The target was a DUF2141 domain-containing protein from an unclassified Bacteroides.

Target sequence: MSGQSATLTIEITKIRFEKGWIRLGLYNHPDQFPVNPSRTYDFRKTSLKDGMMEIILDDILPGTYAISLLDDVNGNDQMDYKLVKIPGEGFGFSNNIKPGLKHPPYDQCSFLIPEGQYRIRIEMQYFGKKT

Starting nanobody, numbered sequentially along its chain: QVQLVESGGGLVQAGGSLRLSCAASGSISSALRMGWYRQAPGKQRELVAAIAILGVTRYADSVKGRFTLSRDNAKNTVYLQMNSLKPEDTAVYYCNVLFSDEYWGQGTQVTVSS

The predicted pose of the binder on its target:
Amino acid sequence: MSGQSATLTIEITKIRFEKGWIRLGLYNHPDQFPVNPSRTYDFRKTSLKDGMMEIILDDILPGTYAISLLDDVNGNDQMDYKLVKIPGEGFGFSNNIKPGLKHPPYDQCSFLIPEGQYRIRIEMQYFGKKT
Amino acid sequence: QVQLVESGGGLVQAGGSLRLSCAASGSISSALRMGWYRQAPGKQRELVAAIAILGVTRYADSVKGRFTLSRDNAKNTVYLQMNSLKPEDTAVYYCNVLFSDEYWGQGTQVTVSS
Repeated sequence: MSGQSATLTIEITKIRFEKGWIRLGLYNHPDQFPVNPSRTYDFRKTSLKDGMMEIILDDILPGTYAISLLDDVNGNDQMDYKLVKIPGEGFGFSNNIKPGLKHPPYDQCSFLIPEGQYRIRIEMQYFGKKT
Repeated sequence: QVQLVESGGGLVQAGGSLRLSCAASGSISSALRMGWYRQAPGKQRELVAAIAILGVTRYADSVKGRFTLSRDNAKNTVYLQMNSLKPEDTAVYYCNVLFSDEYWGQGTQVTVSS
């Protein structure tokens, strides 16, 4: 271990709901994205300010990654399953790519994390709940 | 546009098993969420099981431990394995997939007799 290490700071913006968790998946292989992350991280929304939250990931090996985010408003399993609509869920992807039907978004979501400090911004997006 | 076709429903005795399949006309590998809902006569449609990105899964409390959701991205298919079926599980089961838009199948009837 020659000391290759990265620290990734992720600024998440446009978070619509103050309750629940931000769930983060870190992916280093296309076959895993966006369902089976290499690492998962759960962050309670205790530091939310004006729809913004920072997440810091330490001890990252420099390399190519993709990130997916889930705004899990009901993360403690008390969702009312009798409702026709699931409460608003937010999704975010590195490079702010919106998912599509034609090909997996990994290639478009991937980015290089260099050694040392690195910072990215991911915008939360909300689907299926627009009126 | 994605078309979803459910299969595997039918009549089964209480305690029995069924496996529902939902074949998609296109890739589901980048879907935000996919799963199954059900609607019994006179009731509102309810979530049965779903899997979202990050591998986040959810099951209705009434089916936990009895139903298992799985997916096969190579076949663009979502499965619901239903074990230890009860008369209360009788409903039309709908496949659901979320991308930017939400897609639904036409439903498959499951009837559990006592």

All structures and binding effects described here were predicted by computation, not measured in experiments.

## Mutant 1: position 32

The first swap changed Leu32 to Gly in the binder's CDR1. The leucine had rested against target residues Phe91, Phe93, Pro99 and Phe127. For this mutant, the predicted strength of binding shrank sharply. No reliable bound arrangement emerged, probably because glycine left this hydrophobic patch uncovered. The starting nanobody remained the working design.

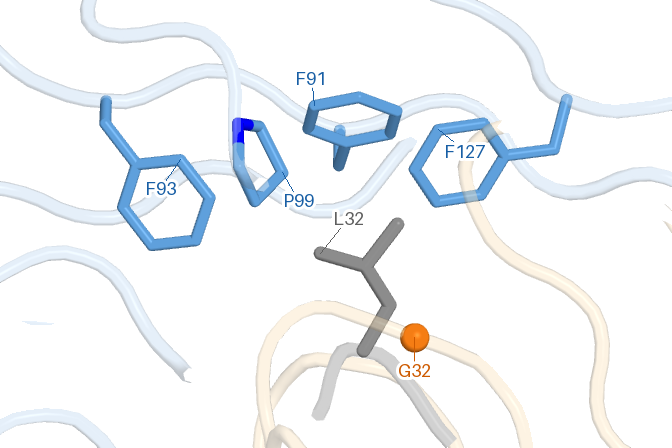
Leu32 to Gly, with the old side chain in gray, the new residue in orange, and target Phe91, Phe93, Pro99 and Phe127 in blue. Dashes in these pictures mark polar contacts in a single prediction; the discussion ignores those that don't recur across predictions.

## Mutant 2: positions 52 and 54

Two CDR2 swaps came together, Ala52 to Leu and Leu54 to Met. Ala52 had made no consistent contact, while Leu54 had touched target Arg23, Leu24, Gly25 and Pro37 and shared a backbone hydrogen bond with Pro34. Compared with the working design, this binder showed a gain in predicted affinity, and both swaps were kept.

Leu52 reached target Leu70 and Glu89, while Met54 retained the old contacts and added target Leu69 and Leu70. Binder Ser30 also met target His103. The longer side chains plausibly filled spare room around target Leu70, although neither swap could be credited alone.

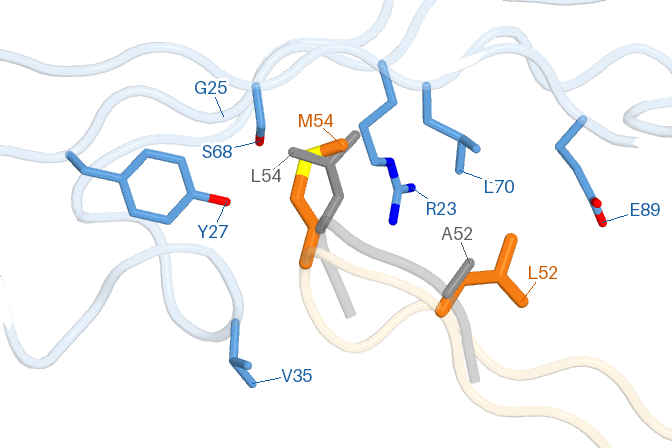
Ala52 to Leu and Leu54 to Met, with target Arg23, Gly25, Val35, Leu70 and Glu89.

## Mutant 3: position 100

In CDR3, the swap was Ser100 to Gly. The serine had hydrogen-bonded to the backbone of target Pro99 and touched Phe127. The change seemed to help predicted binding and was carried forward.

The glycine only grazed the target, but the binder shifted. Its Gln44 met target Lys85, its Ile53 met target Val35, and its Met54 gained a backbone hydrogen bond to target Arg23, while Leu32 and Met54 gave up some packing. Glycine's flexibility may have let the binder settle more favorably.

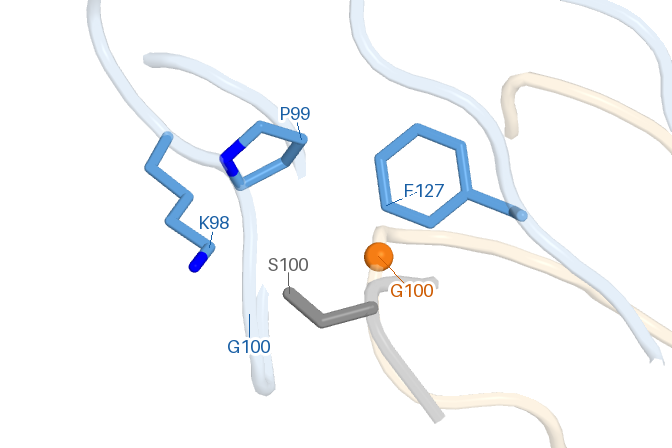
Binder Ser100 to Gly, beside target Lys98, Pro99, Gly100 and Phe127.

## Mutant 4: position 53

Ile53 to Leu altered a CDR2 residue that lay against target Pro34, Val35 and Phe91. In the predictions, this mutant underperformed the working design and was set aside. Leucine kept the same partners, while binder Leu32 regained target Pro99 and binder Gln44 lost target Lys85. These contacts did not clearly explain the result, though isoleucine's branching may have fitted the site more closely.

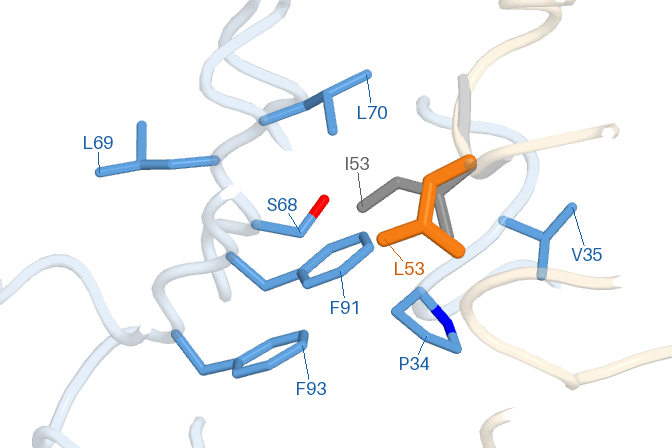
Ile53 to Leu, among target Pro34, Val35, Leu70, Phe91 and Phe93.

## Mutant 5: position 32

Leu32 to His replaced a binder side chain that now touched target Phe91 and Phe93. The computed strength of binding fell steeply, and leucine stayed. The mutant could not be placed on the target with confidence. Together with the glycine result, this suggested that the aromatic patch needed nonpolar bulk, which a polar ring supplied poorly.

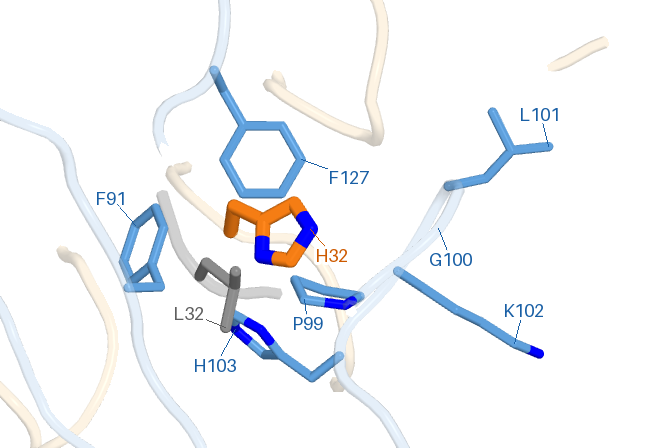
Leu32 to His, near target Phe91, Pro99, Leu101, His103 and Phe127.

## Mutant 6: positions 33 and 54

This mutant combined Arg33 to Phe in CDR1 with Met54 to Ala in CDR2. Arg33 had formed a salt bridge with target Glu89 and a hydrogen bond to the Pro87 backbone. Met54 had contacted target Arg23, Leu24, Val35, Pro37, Leu69 and Leu70. Relative to the working design, the binder showed a large loss of predicted affinity, and both swaps were dropped.

No dependable complex was obtained. Losing the charge pair, shortening the methionine or both could have been responsible.

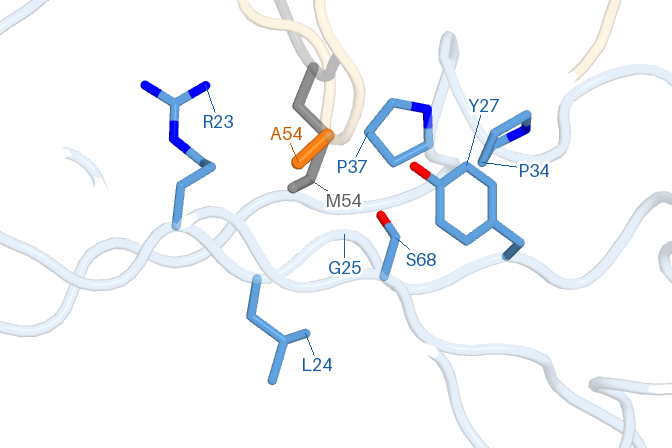
Met54 to Ala, with target Arg23, Leu24, Gly25, Pro34 and Pro37.

## Mutant 7: position 53

Ile53 to Trp put a large ring where the binder had touched target Pro34, Val35 and Phe91. The swap appeared to hurt modelled binding greatly and was not kept.

Tryptophan lost target Pro34 but reached Leu70 and Phe127 and hydrogen-bonded to Ser68. Meanwhile, binder Leu32 and Leu98 both lost target Phe91. The ring probably made its new contacts at the expense of the surrounding packing.

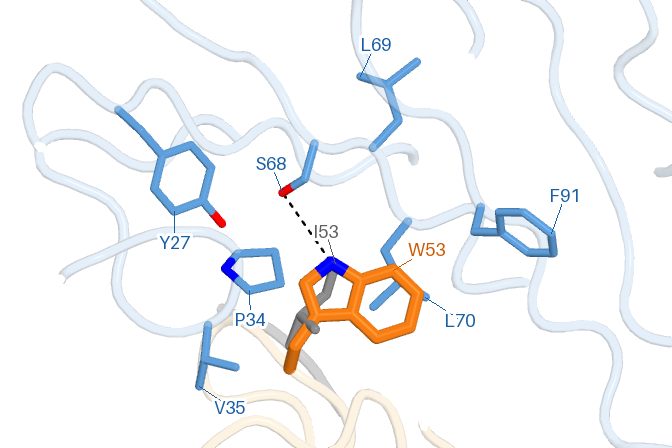
Ile53 to Trp, among target Pro34, Val35, Ser68, Leu70 and Phe91.

## Mutant 8: positions 33 and 100

The binder next received Arg33 to Gly and Gly100 to Ala. The arginine had engaged target Glu89 and the Pro87 backbone, while the glycine had brushed target Pro99, Gly100 and Phe127. On assessment, the mutant fell short of the working design in predicted binding, and neither swap was retained.

Gly33 made no lasting contact, and Ala100 only skimmed target Leu101. The binder shifted, gaining backbone hydrogen bonds to target Leu101 and His103. The missing salt bridge was a plausible cost, but the alanine's effect could not be separated from it.

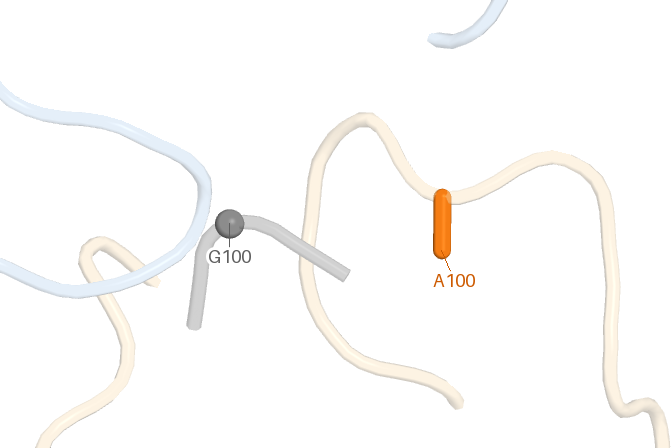
Binder Gly100 to Ala, with the old binder laid onto the new pose and no target residue near enough to draw.

## Mutant 9: position 52

Leu52 to Asn placed an amide where the binder had leaned on target Leu70 and Glu89. For this mutant, the expected strength of binding dropped markedly, so leucine was retained. Asparagine touched target Phe91 instead, and the binder moved, losing the hydrogen bond from its Met54 to target Arg23. A polar group was probably a poor substitute for hydrocarbon beside target Leu70.

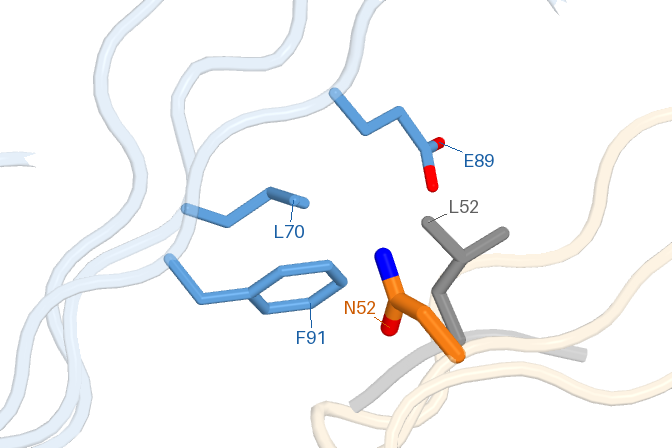
Leu52 to Asn, beside target Leu70, Glu89 and Phe91.

## Mutant 10: position 56

Val56 to Ile enlarged a CDR2 side chain that sat against target Arg23 and Leu70. Compared with the working design, the binder lost predicted affinity, and the swap was discarded. Isoleucine kept target Arg23 but lost Leu70, and in the shifted complex binder Ile53 no longer reached target Val35. Even one extra carbon may have been too much for this space.

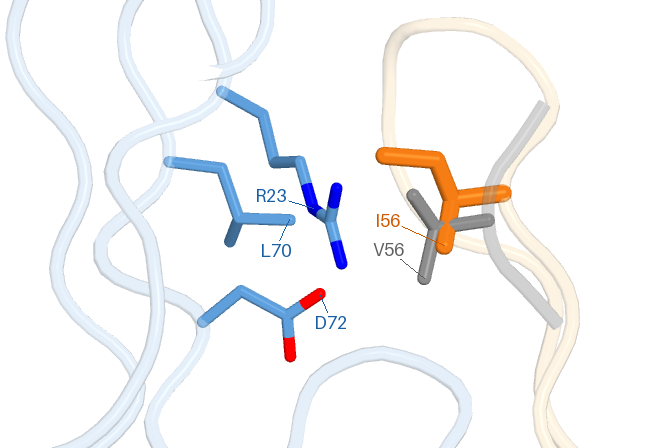
Val56 to Ile, with target Arg23, Leu70 and Asp72.

## Mutant 11: position 53

Ile53 to Val trimmed the binder side chain lying on target Pro34, Val35 and Phe91. The change seemed to harm predicted binding severely, and isoleucine stayed.

Valine held only target Phe91, and the backbone hydrogen bonds of neighboring binder Met54 were rearranged. With leucine and tryptophan also disfavored, the site apparently required both the size and the shape of isoleucine.

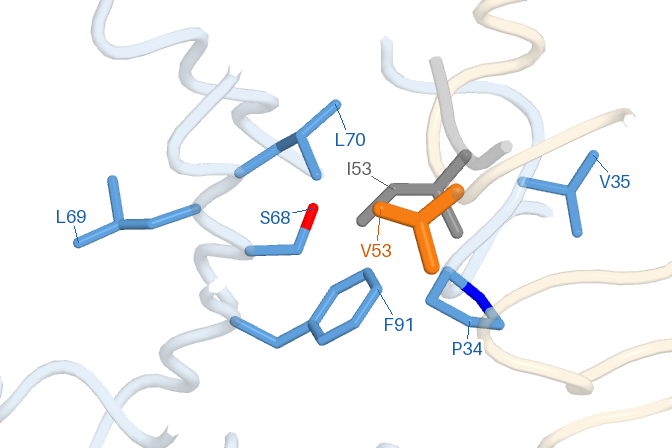
Ile53 to Val, among target Pro34, Val35, Leu70 and Phe91.

## Mutant 12: position 30

Ser30 to Gln lengthened a CDR1 residue that had touched target His103 and hydrogen-bonded to the Phe33 backbone. This mutant was predicted to outperform the working design and took its place.

Glutamine preserved both contacts and added a hydrogen bond to target His103, while binder Phe99 gained packing against target Leu101. The longer polar side chain probably reached a bonding partner that serine could only touch.

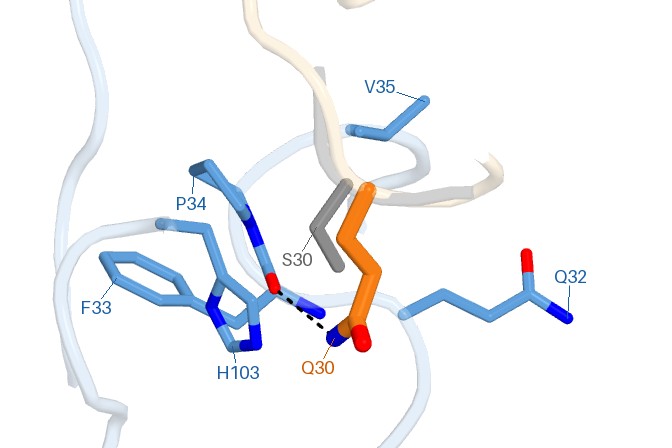
Ser30 to Gln, near target Gln32, Phe33, Pro34 and His103.

## Mutant 13: positions 54 and 99

Met54 to Val in CDR2 was paired with Phe99 to Val in CDR3. The methionine had nestled among target Arg23, Leu24, Pro37, Leu69 and Leu70, and the phenylalanine had covered target Leu101, Lys102 and His103. Modelled binding weakened greatly, and the pair was dropped.

In a shifted complex, Val54 gained target Ser68 but lost Pro37, Leu69 and Leu70, while Val99 scarcely reached its loop. Both valines were probably too short, though their shares of the loss were unresolved.

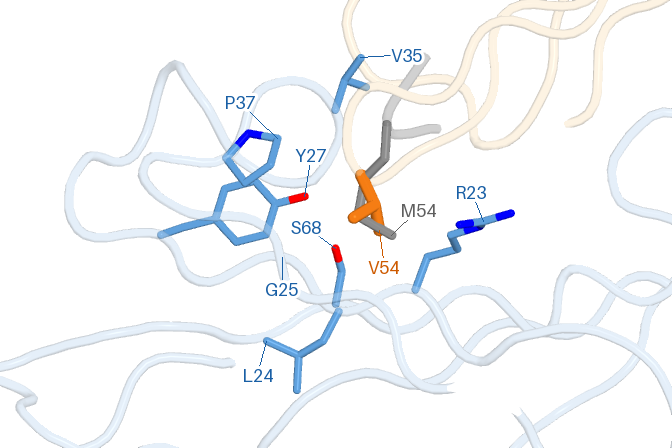
Met54 to Val, with target Arg23, Leu24, Val35, Pro37 and Ser68.

## Mutant 14: position 56

Val56 to Asn made the binder polar where it had met target Arg23 and Leu70. Against the working design, the mutant showed a large loss of computed affinity, and valine remained. Its placement was too uncertain to assign contacts. Read alongside the isoleucine swap, the result suggested a need for a side chain both compact and nonpolar.

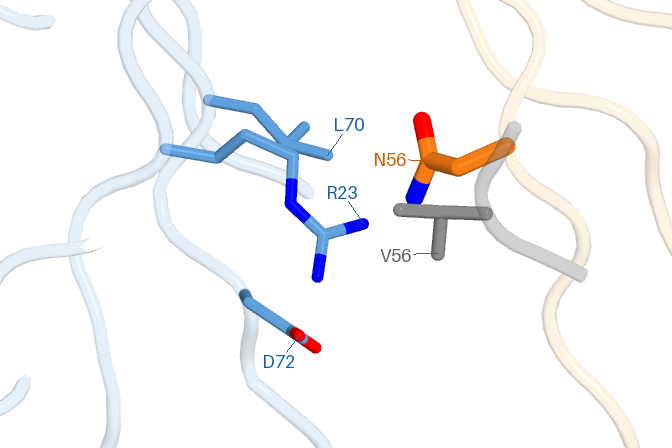
Val56 to Asn, beside target Arg23, Leu70 and Asp72.

## Mutant 15: position 52

Leu52 to Val shortened the binder residue resting on target Leu70 and Glu89. The swap seemed to make little difference to predicted binding, and the working design kept leucine. Valine retained target Leu70 and exchanged Glu89 for Phe91. Given the asparagine result, hydrophobic character appeared to matter more here than exact length.

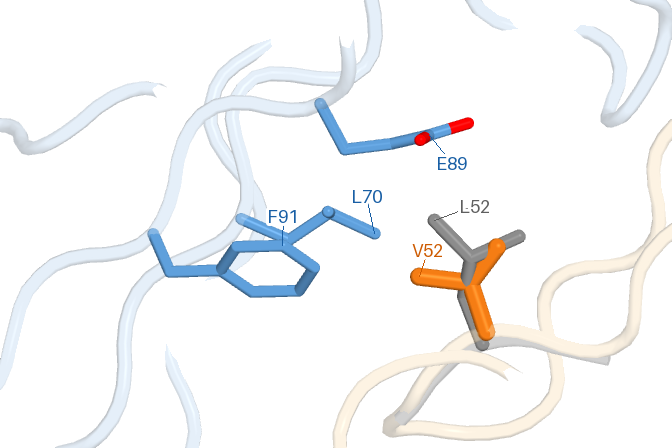
Leu52 to Val, with target Leu70, Glu89 and Phe91.

## Mutant 16: positions 58 and 103

Arg58 to Tyr in CDR2 accompanied Tyr103 to Ser in CDR3. Arg58 had formed a salt bridge with target Asp72, and Tyr103 had hydrogen-bonded to the backbone of target Leu101. As modelled, the mutant underperformed the working design and was not adopted.

Tyr58 hydrogen-bonded to target Asp72 and touched Asn74, Tyr81, Pro87 and Gly88, whereas Ser103 had no stable partner. The added packing apparently did not repay the loss of the charge pair, the Tyr103 bond or both.

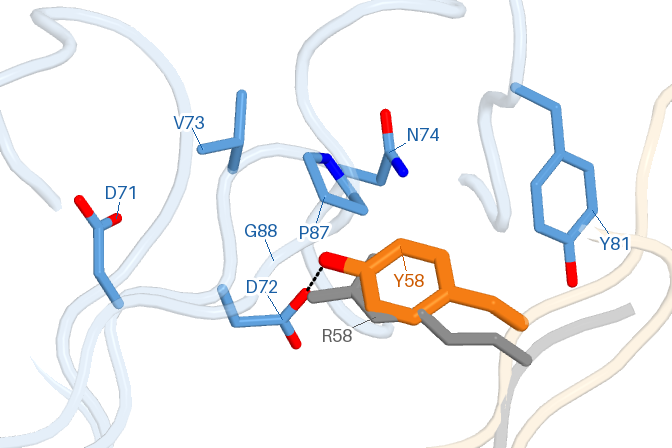
Arg58 to Tyr, among target Asp72, Asn74, Tyr81, Pro87 and Gly88.

## Mutant 17: positions 30 and 101

The reversal Gln30 to Ser came with Asp101 to Glu in CDR3. Gln30 had hydrogen-bonded to target Phe33 and His103, while Asp101 had lain against target Gly100 and Leu101. The predicted strength of binding declined, and neither swap was kept.

Ser30 still touched target His103 but made neither hydrogen bond. Glu101 kept a backbone bond to target Gly100 while losing its packing there. The decline was consistent with glutamine's earlier benefit, although glutamate may also have contributed.

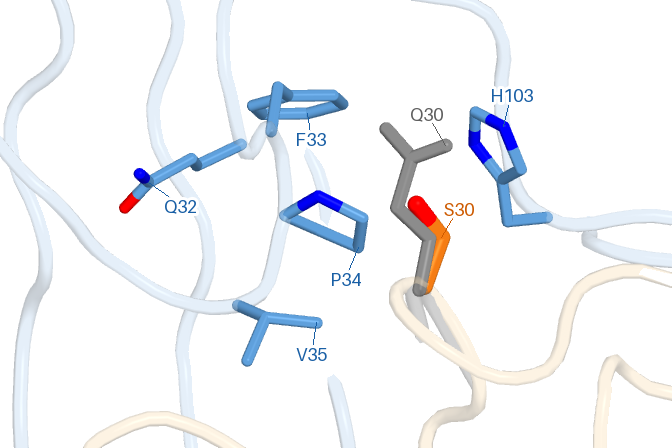
Gln30 to Ser, near target Gln32, Phe33, Pro34 and His103.

## The resulting design

The best design overall was mutant 12, which carried Ser30 to Gln, Ala52 to Leu, Leu54 to Met and Ser100 to Gly. It was predicted to bind far better than the starting nanobody, through a confidently modelled interface.

Final sequence: QVQLVESGGGLVQAGGSLRLSCAASGSISQALRMGWYRQAPGKQRELVAAILIMGVTRYADSVKGRFTLSRDNAKNTVYLQMNSLKPEDTAVYYCNVLFGDEYWGQGTQVTVSS

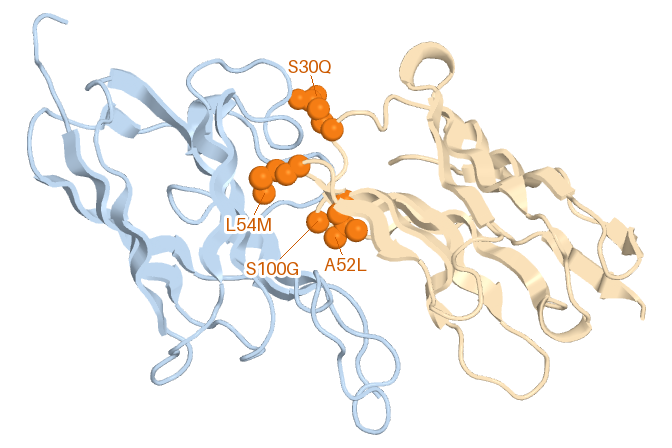
The whole final complex, with the target in pale blue, the binder in pale orange and the side chains that differ from the start as orange spheres.

The predictions favored a closely fitted hydrophobic center. On the binder, this meant Leu32 against target Phe91 and Phe93, leucine or valine at position 52 and compact Val56 beside target Leu70, and Ile53 against target Pro34, Val35 and Phe91. The binder's long Met54 and aromatic Phe99 extended this packing, although both positions were changed only in pairs.

Around that center, the predictions favored hydrogen-bonding Gln30 and flexible Gly100 on the binder. Paired swaps more tentatively supported keeping its Arg33 and Arg58 opposite target Glu89 and Asp72. The changes to avoid were polar residues at binder positions 32, 52 and 56, removal of the side chain at 32, reshaping at 53 and extra bulk at 56.